Substitutions in a nanobody against YxiS

The target is YxiS from Bacillales, possibly a single domain of it: MNERDEQVIKYYQEQEKEMILLFAQWCINHNLDPKAVYQEAYPMQPINTLLEEVLKDTIDANESDTINHELLLQVLQAFGNDDLAFVVAQYGKKTKK

The starting nanobody, numbered sequentially along its chain: QVQLQESGGGLVQPGGSLRLSCAASGFMFILYSMYWVRQAPEKGLEWVSTISHSGDRTYYKDSVKGRFTVSRDNAKNTLYLQMNSLKPEDAAQYYCAKAKLLARPRRGSLSGIDYRGQGTQVTVSS

In silico complex, binder last:
């Protein structure tokens, strides 16, 4: 594996962490448990270890920027998380934050 | 890897204008609040302006309010600072900086900054 391949892999791994952290923080801002919402979308999957990792980096809702619901949906779909995006969309109809 | 590349600095006379640009790569630009900060020789880093991730909220240091305009083009991953009515006290190295993911835009503080570029020099001749 050469340096270029390693840089490309690191770039995508960092973006996946950005996506999962954005999702987790959106949940916290709406008084939702990120693990519960994730499990709702993927009930047959084990605990997502990346989600567990990024939960350490979430912050209080009052310190967080407003996370645009439509942007979150676009990011989730771009990473192939259509089931998670569907669940998030249902909560968005109930909340407007 | 995160990269922020500032450009557009130069030499102007008092009362002149410059437009700074900052090209961003290595992160999802649209997710982050962005900052302009500056540093004059032998002085500390000074907050100038902040813009929210969508661009709908902007904040300015009082001494530049009405003269400077921060904006962003999320389709081009580019941050801008339009500087009008430049004064000798505006002369500094100007840096583009990104927030940490999640952090709300801050005014009057550098605490939300994650990474800054190499800067571009603004010189105002007297």

All structures and binding outcomes here are computed predictions, not experimental measurements.

1. Q: Is the H53M design predicted to be a stronger or weaker binder than the starting nanobody, the initial incumbent? A: Neither, it is about on par. In CDR2, His53 hydrogen bonds to target Asp65. Methionine makes a backbone hydrogen bond there instead and rests against target Asp65 and Ile67, while several contacts shift elsewhere. The exchange appears even, and His53 stays.

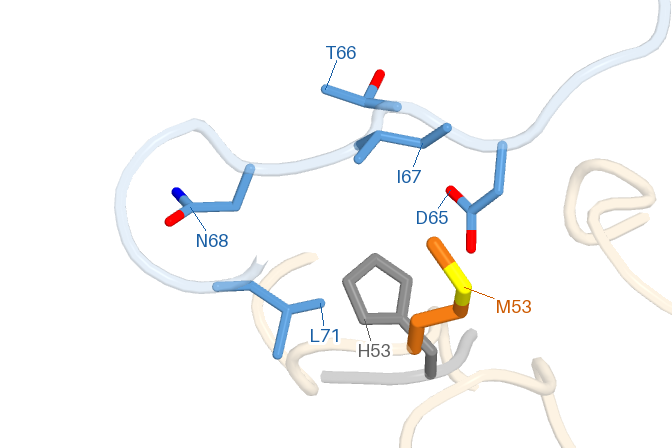
H53M near target Asp65, Ile67 and Leu71, with the old side chain in gray, the new one in orange and target residues in blue. These views use one predicted model apiece and draw its polar contacts as dashes; the text counts only contacts that most of the models share.

2. Q: Could A103L cost the binder some of its predicted grip? A: No, the grip stays as before. Ala103 in CDR3 only grazes target Ile59, Glu63 and Asp65. Leucine makes fuller contact with Glu63, but a hydrocarbon probably gains little beside a charged loop residue. The incumbent stands.

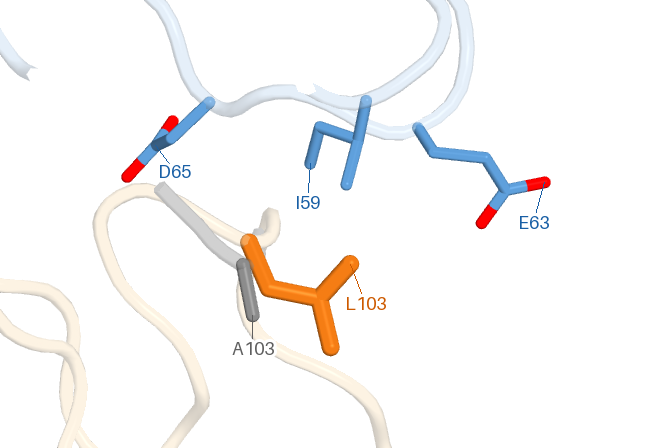
A103L beside target Ile59, Glu63 and Asp65.

3. Q: Consider G26M. Does it raise, lower or preserve predicted binding? A: It preserves it. Gly26 in CDR1 hardly reaches target Tyr11, whereas methionine lies against it. Methionine often pairs well with aromatic rings, but this contact may be too peripheral to matter. Glycine is retained.

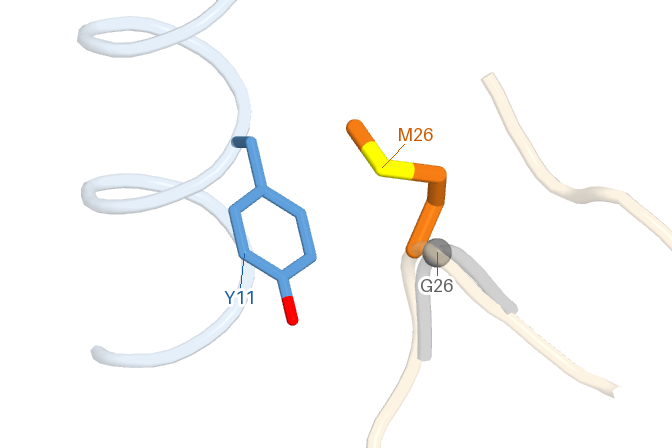
G26M beside target Tyr11.

4. Q: Would you expect M28N to make a better or a worse binder? A: A worse one, by prediction. Met28 in CDR1 nestles against Gln15, Val75 and Phe79 on the target's helices. With asparagine, the complex cannot be modelled reliably. A short polar amide presumably suits this largely hydrophobic patch poorly, and Met28 stays.

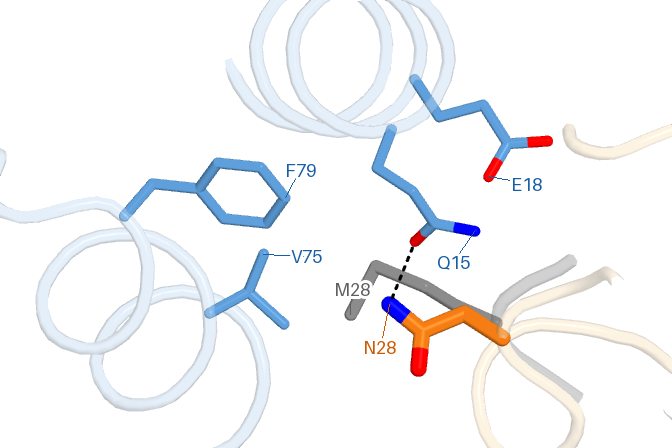
M28N among target Gln15, Val75 and Phe79.

5. Q: Is the L102I design modelled as a stronger or weaker binder than the incumbent? A: Neither, the two are comparable. Leu102 in CDR3 contacts target Leu21, Gln25 and Ile67. Isoleucine trades Ile67 for target Ile59 and keeps the main-chain hydrogen bond with target Asp65. A backbone bond to target Ser64 disappears, as does the salt bridge from binder Arg106 to target Glu63. A similarly sized hydrophobic residue seems to serve about equally well, and Leu102 remains.

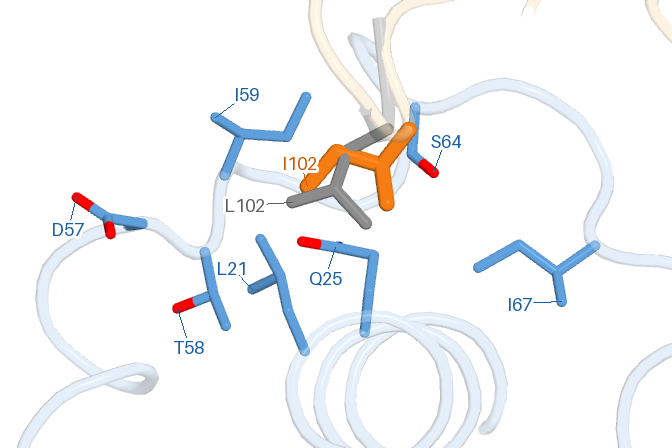
L102I among target Leu21, Gln25, Ile59 and Ile67.

6. Q: Could L31M loosen the binder's modelled grip? A: No, the grip tightens. Leu31 in CDR1 touches target Leu22, while methionine reaches target Glu18 and Val75. Binder Ile30 also gains target Val75, and binder His53 gains target Leu71 and the Asn68 backbone, although some contacts elsewhere lapse. The flexible, unbranched chain may let the loops settle better against the helices. This design becomes the incumbent.

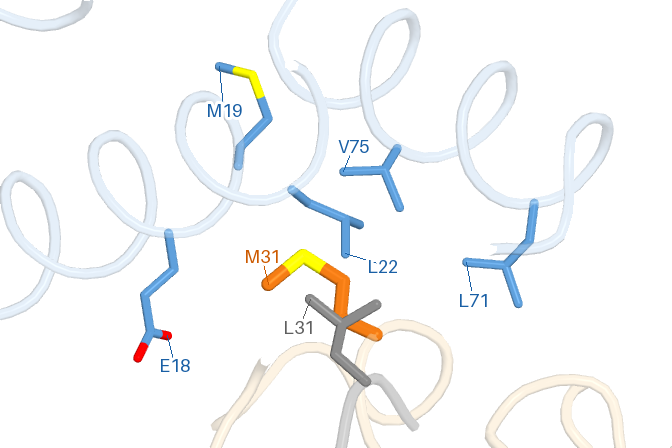
L31M among target Glu18, Leu22 and Val75.

7. Q: Consider L101D. Is it predicted to raise, lower or preserve binding? A: To lower it sharply. Leu101 in CDR3 sits against target Glu18, Leu21 and Leu22, and the aspartate design yields no trustworthy bound structure. Aspartate probably sacrifices hydrophobic contact while bringing a negative charge close to Glu18. The substitution is dropped.

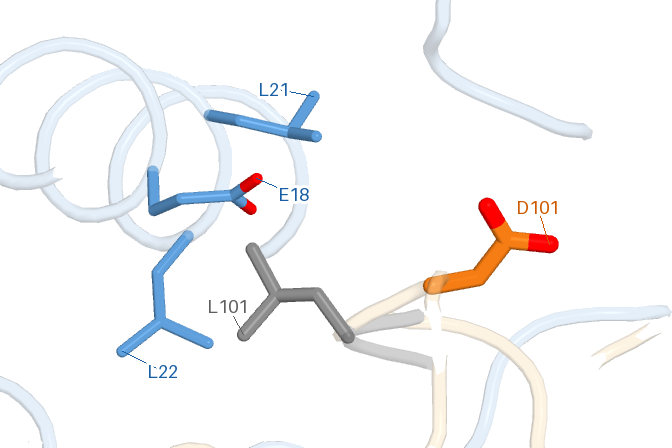
L101D facing target Glu18, Leu21 and Leu22.

8. Q: Can you assess whether M28I gives a better or a worse predicted binder? A: A worse binder. The incumbent's Met28 lies across target Val75 and Phe79. Isoleucine keeps Phe79 and touches target Gln15 but loses Val75, and binder His53 loses its bond to the target's Asn68 backbone. Hydrophobicity alone seems insufficient here, with methionine's reach or flexibility also counting. Met28 is kept.

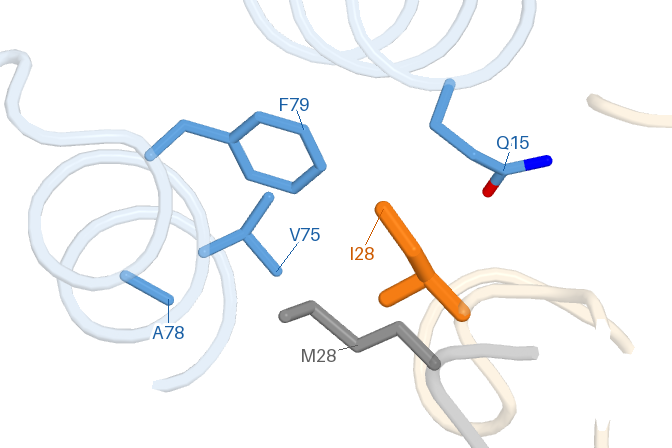
M28I near target Gln15, Val75, Ala78 and Phe79.

9. Q: Is the R57E design computed to bind more strongly or more weakly than the incumbent? A: More weakly. Arg57 in CDR2 forms a salt bridge with target Asp65 and a hydrogen bond to the backbone of target Thr66. Glutamate merely brushes Thr66, and a new bond from binder His53 to Asp65 does not compensate. Lost contact with this loop, perhaps worsened by charge repulsion, is the likely cause. Arg57 stays.

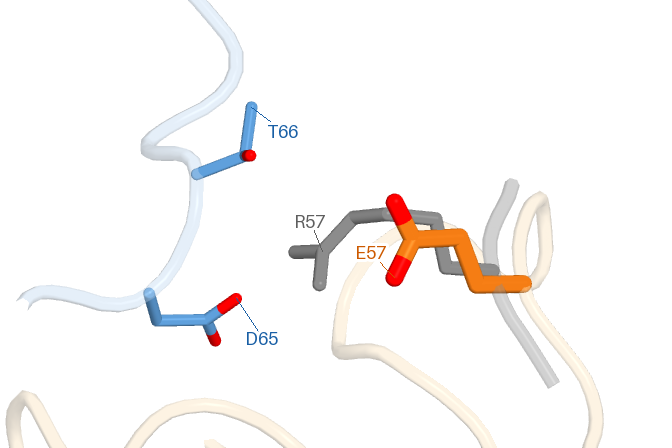
R57E beside target Asp65 and Thr66.

10. Q: Could R57Y cost the binder some of its predicted hold? A: No, the hold is much as before. Tyrosine gives up arginine's salt bridge and hydrogen bond but leans on target Thr66. Meanwhile binder Leu102 gains target Leu22, and binder Arg104 trades a bond to the target's Asn62 backbone for one to Glu63. Packing can apparently stand in for the charge pair. The incumbent is unchanged.

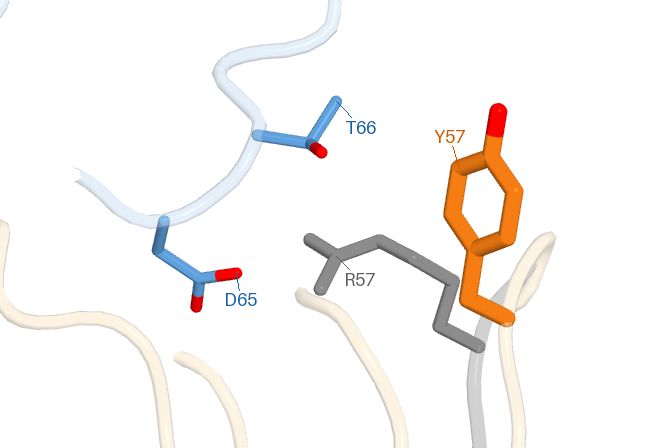
R57Y beside target Asp65 and Thr66.

11. Q: Consider L101W. Does it raise, lower or preserve modelled binding? A: It lowers it greatly. Leucine fits against target Glu18, Leu21 and Leu22, but with tryptophan no dependable arrangement of the complex emerges. Since tryptophan is also hydrophobic, the likely problem is a rigid ring system too large for the site. Leu101 remains.

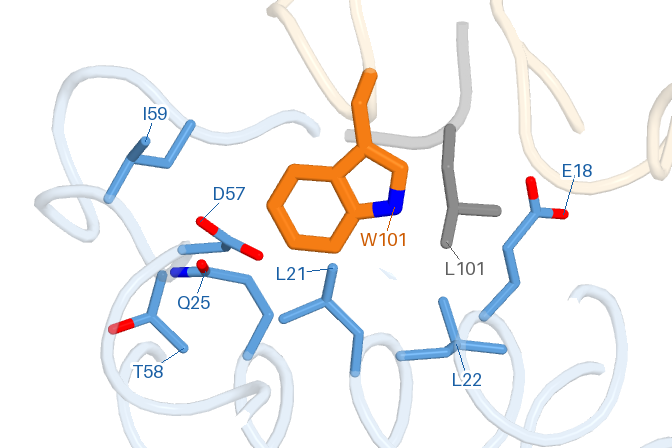
L101W among target Glu18, Leu21, Leu22, Gln25 and Ile59.

12. Q: Would you judge I30M to give a better or a worse binder in the prediction? A: A better binder. Ile30 in CDR1 contacts target Leu71 and Val75. Methionine keeps Val75 and exchanges Leu71 for target Gln74. Its longer chain may follow the helix surface more comfortably, though the exchange alone does not establish why. The new incumbent carries I30M and L31M.

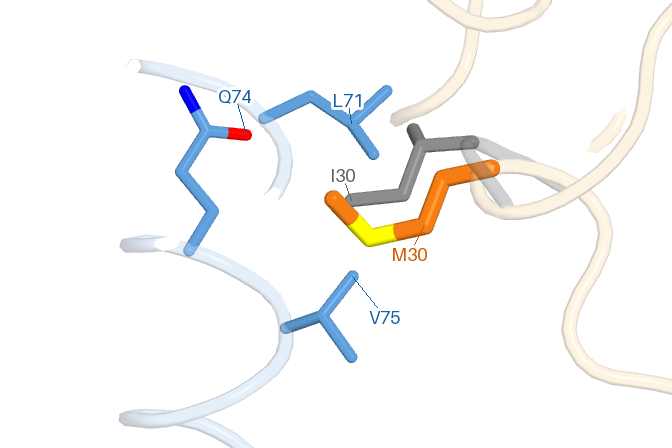
I30M against target Leu71, Gln74 and Val75.

13. Q: Is the R106S design predicted to be stronger or weaker than the incumbent? A: Weaker. By now Arg106 in CDR3 only skims target Glu63, and serine makes no consistent contact. Target Leu71 gains binder Met30 and loses binder Ser54. These small changes do not explain the result well, although longer-range attraction between arginine and the acidic target may contribute. Arg106 is kept.

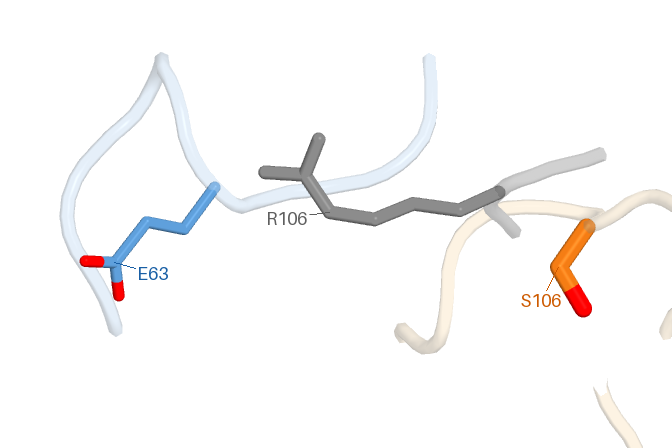
R106S near target Glu63.

14. Q: Could G26S weaken the binder's computed grip? A: No, the grip stays about the same. Where glycine scarcely meets target Tyr11, serine gains a backbone hydrogen bond to it, and binder Met30 picks up target Leu71. A hydrogen bond at the rim may do little more than replace one with water. The substitution is not carried forward.

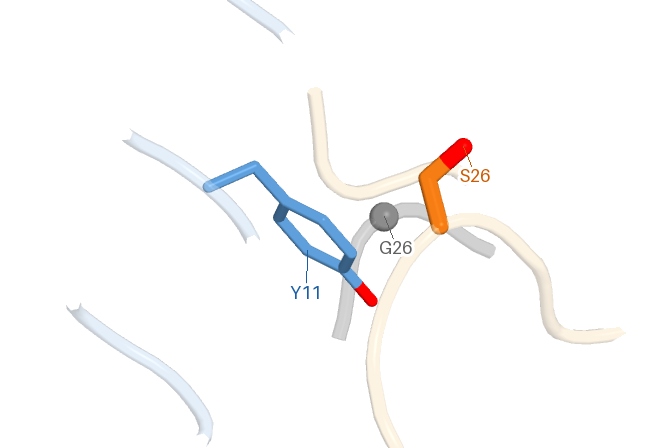
G26S beside target Tyr11.

15. Q: Consider Y32E. Is binding expected to rise, fall or hold? A: To fall steeply. Tyr32 in CDR1 both hydrogen bonds to target Glu18 and lies against it. The glutamate design cannot be placed on the target with any certainty. Replacing a hydrogen-bond donor with an acid probably turns a favorable pairing into repulsion, and it removes the ring as well. Tyr32 stays.

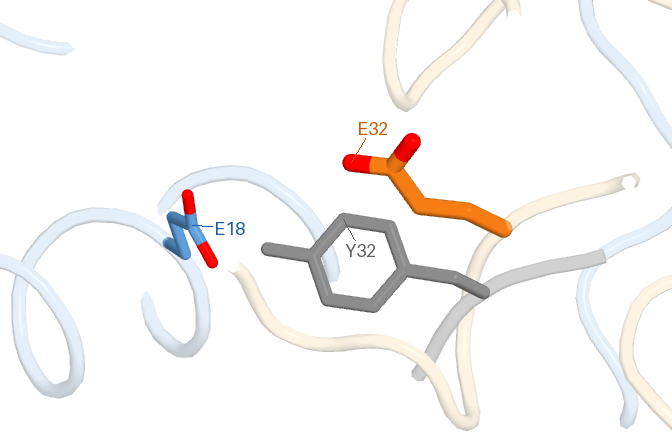
Y32E facing target Glu18.

16. Q: Could you assess whether R57N makes the modelled binder better or worse? A: Worse. Arginine's links to target Asp65 and Thr66 vanish, and asparagine finds no lasting partner. Elsewhere, binder His53 meets target Asn68, and binder Met30 replaces Ser54 against target Leu71. A small neutral amide seems to offer neither arginine's charge nor tyrosine's broad surface. The incumbent holds.

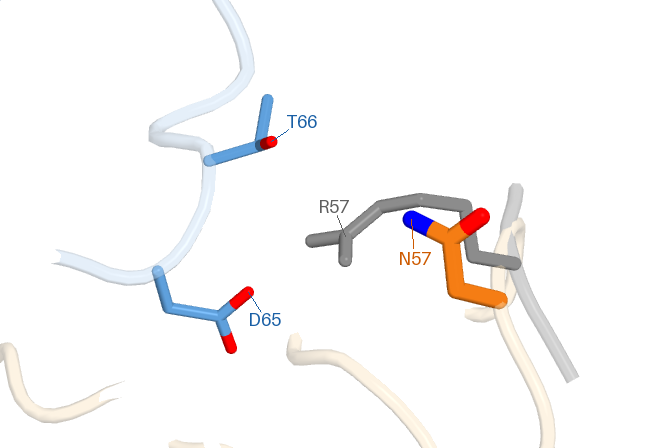
R57N near target Asp65 and Thr66.

17. Q: Is the R57Q design a stronger or weaker predicted binder than the incumbent? A: Weaker. Although longer than asparagine, glutamine also fails to engage target Asp65 or Thr66, and the same exchange occurs at target Leu71. This suggests that polarity and a little more length are not enough to hold this loop. Arg57 is retained.

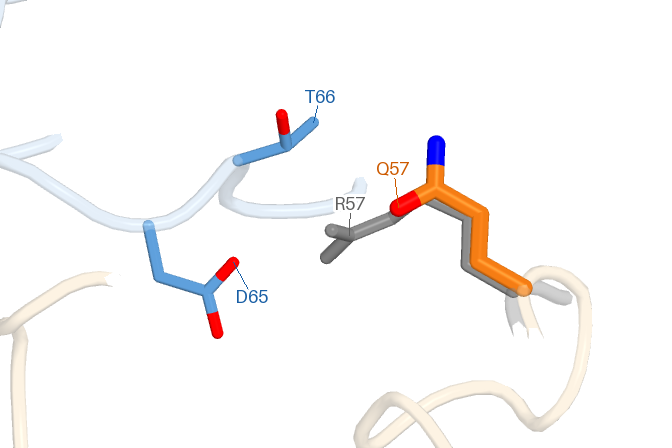
R57Q near target Asp65 and Thr66.

18. Q: Could H53R cost the binder some of its predicted grip? A: No, the grip tightens. The incumbent's His53 touches target Ile67 and Leu71 and bonds to the backbone of target Asn68. Arginine keeps Leu71 and bonds to the target's Thr66 backbone instead, while binder Ser54 loses contact with Asn68. Its long stem and positive tip may suit a site where hydrophobic surface adjoins an acidic loop, although it forms no salt bridge. H53R joins the incumbent.

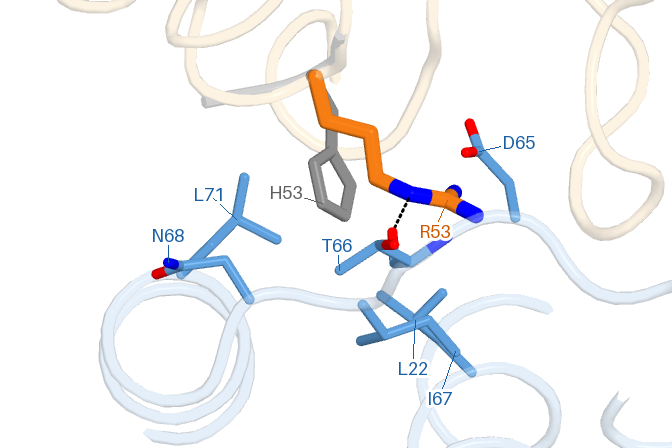
H53R among target Asp65, Thr66, Ile67, Asn68 and Leu71.

19. Q: Consider L102W. Does it raise, lower or preserve predicted binding? A: It lowers it severely. Leu102 tucks against target Leu21, Gln25 and Ile59, its backbone bonded to that of target Asp65. Tryptophan leaves the bound structure unresolved. Because isoleucine is tolerated, excess bulk is the probable cause. Leu102 stays.

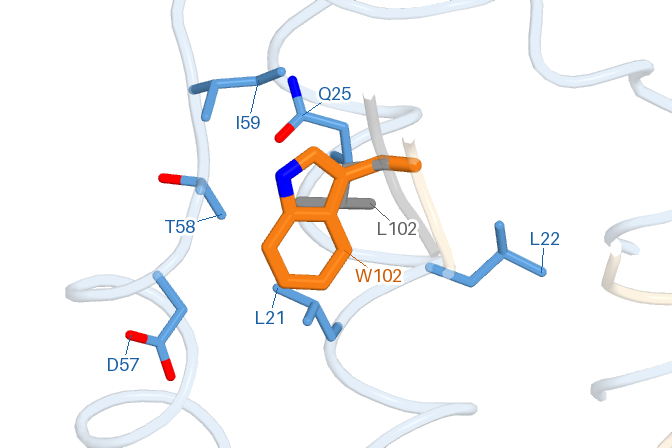
L102W among target Leu21, Leu22, Gln25 and Ile59.

The best design overall combines I30M, L31M and H53R, and is predicted to bind far better than the start, with a confidently modelled interface: QVQLQESGGGLVQPGGSLRLSCAASGFMFMMYSMYWVRQAPEKGLEWVSTISRSGDRTYYKDSVKGRFTVSRDNAKNTLYLQMNSLKPEDAAQYYCAKAKLLARPRRGSLSGIDYRGQGTQVTVSS

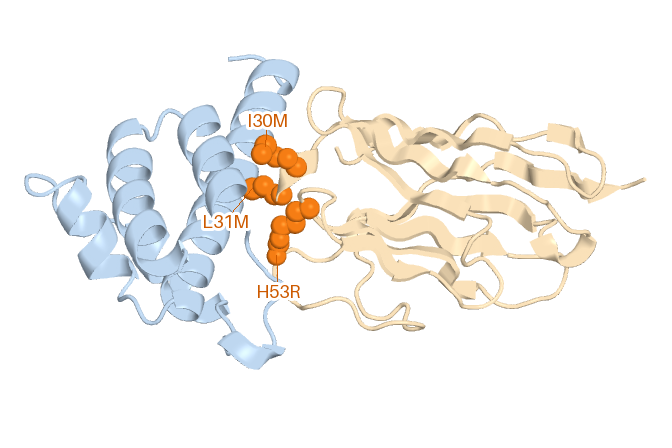
The final complex, with the target in pale blue, the binder in pale orange and the side chains changed by I30M, L31M and H53R as orange spheres.

Against the helices of YxiS, the predictions favor flexible hydrophobic side chains in CDR1. Binder Met28 covers target Val75 and Phe79, Met30 meets target Gln74 and Val75, and Met31 spans target Glu18, Met19, Leu22 and Val75. Beside them, binder Tyr32 supplies a hydrogen bond to target Glu18. In CDR3, they favor medium-sized aliphatic residues around target Leu21: leucine at 101, and leucine or isoleucine at 102.

Along the target's acidic stretch around Glu63 and Asp65, which binder Arg104 and Pro105 also contact, the predictions favor arginine at binder positions 53 and 106, and arginine or tyrosine at 57. The added contacts tried at 26 and 103 bring no clear predicted gain. The substitutions most disfavored are acids at 32 or 101 and tryptophan at 101 or 102, followed by asparagine or isoleucine at 28, glutamate or an amide at 57, and serine at 106.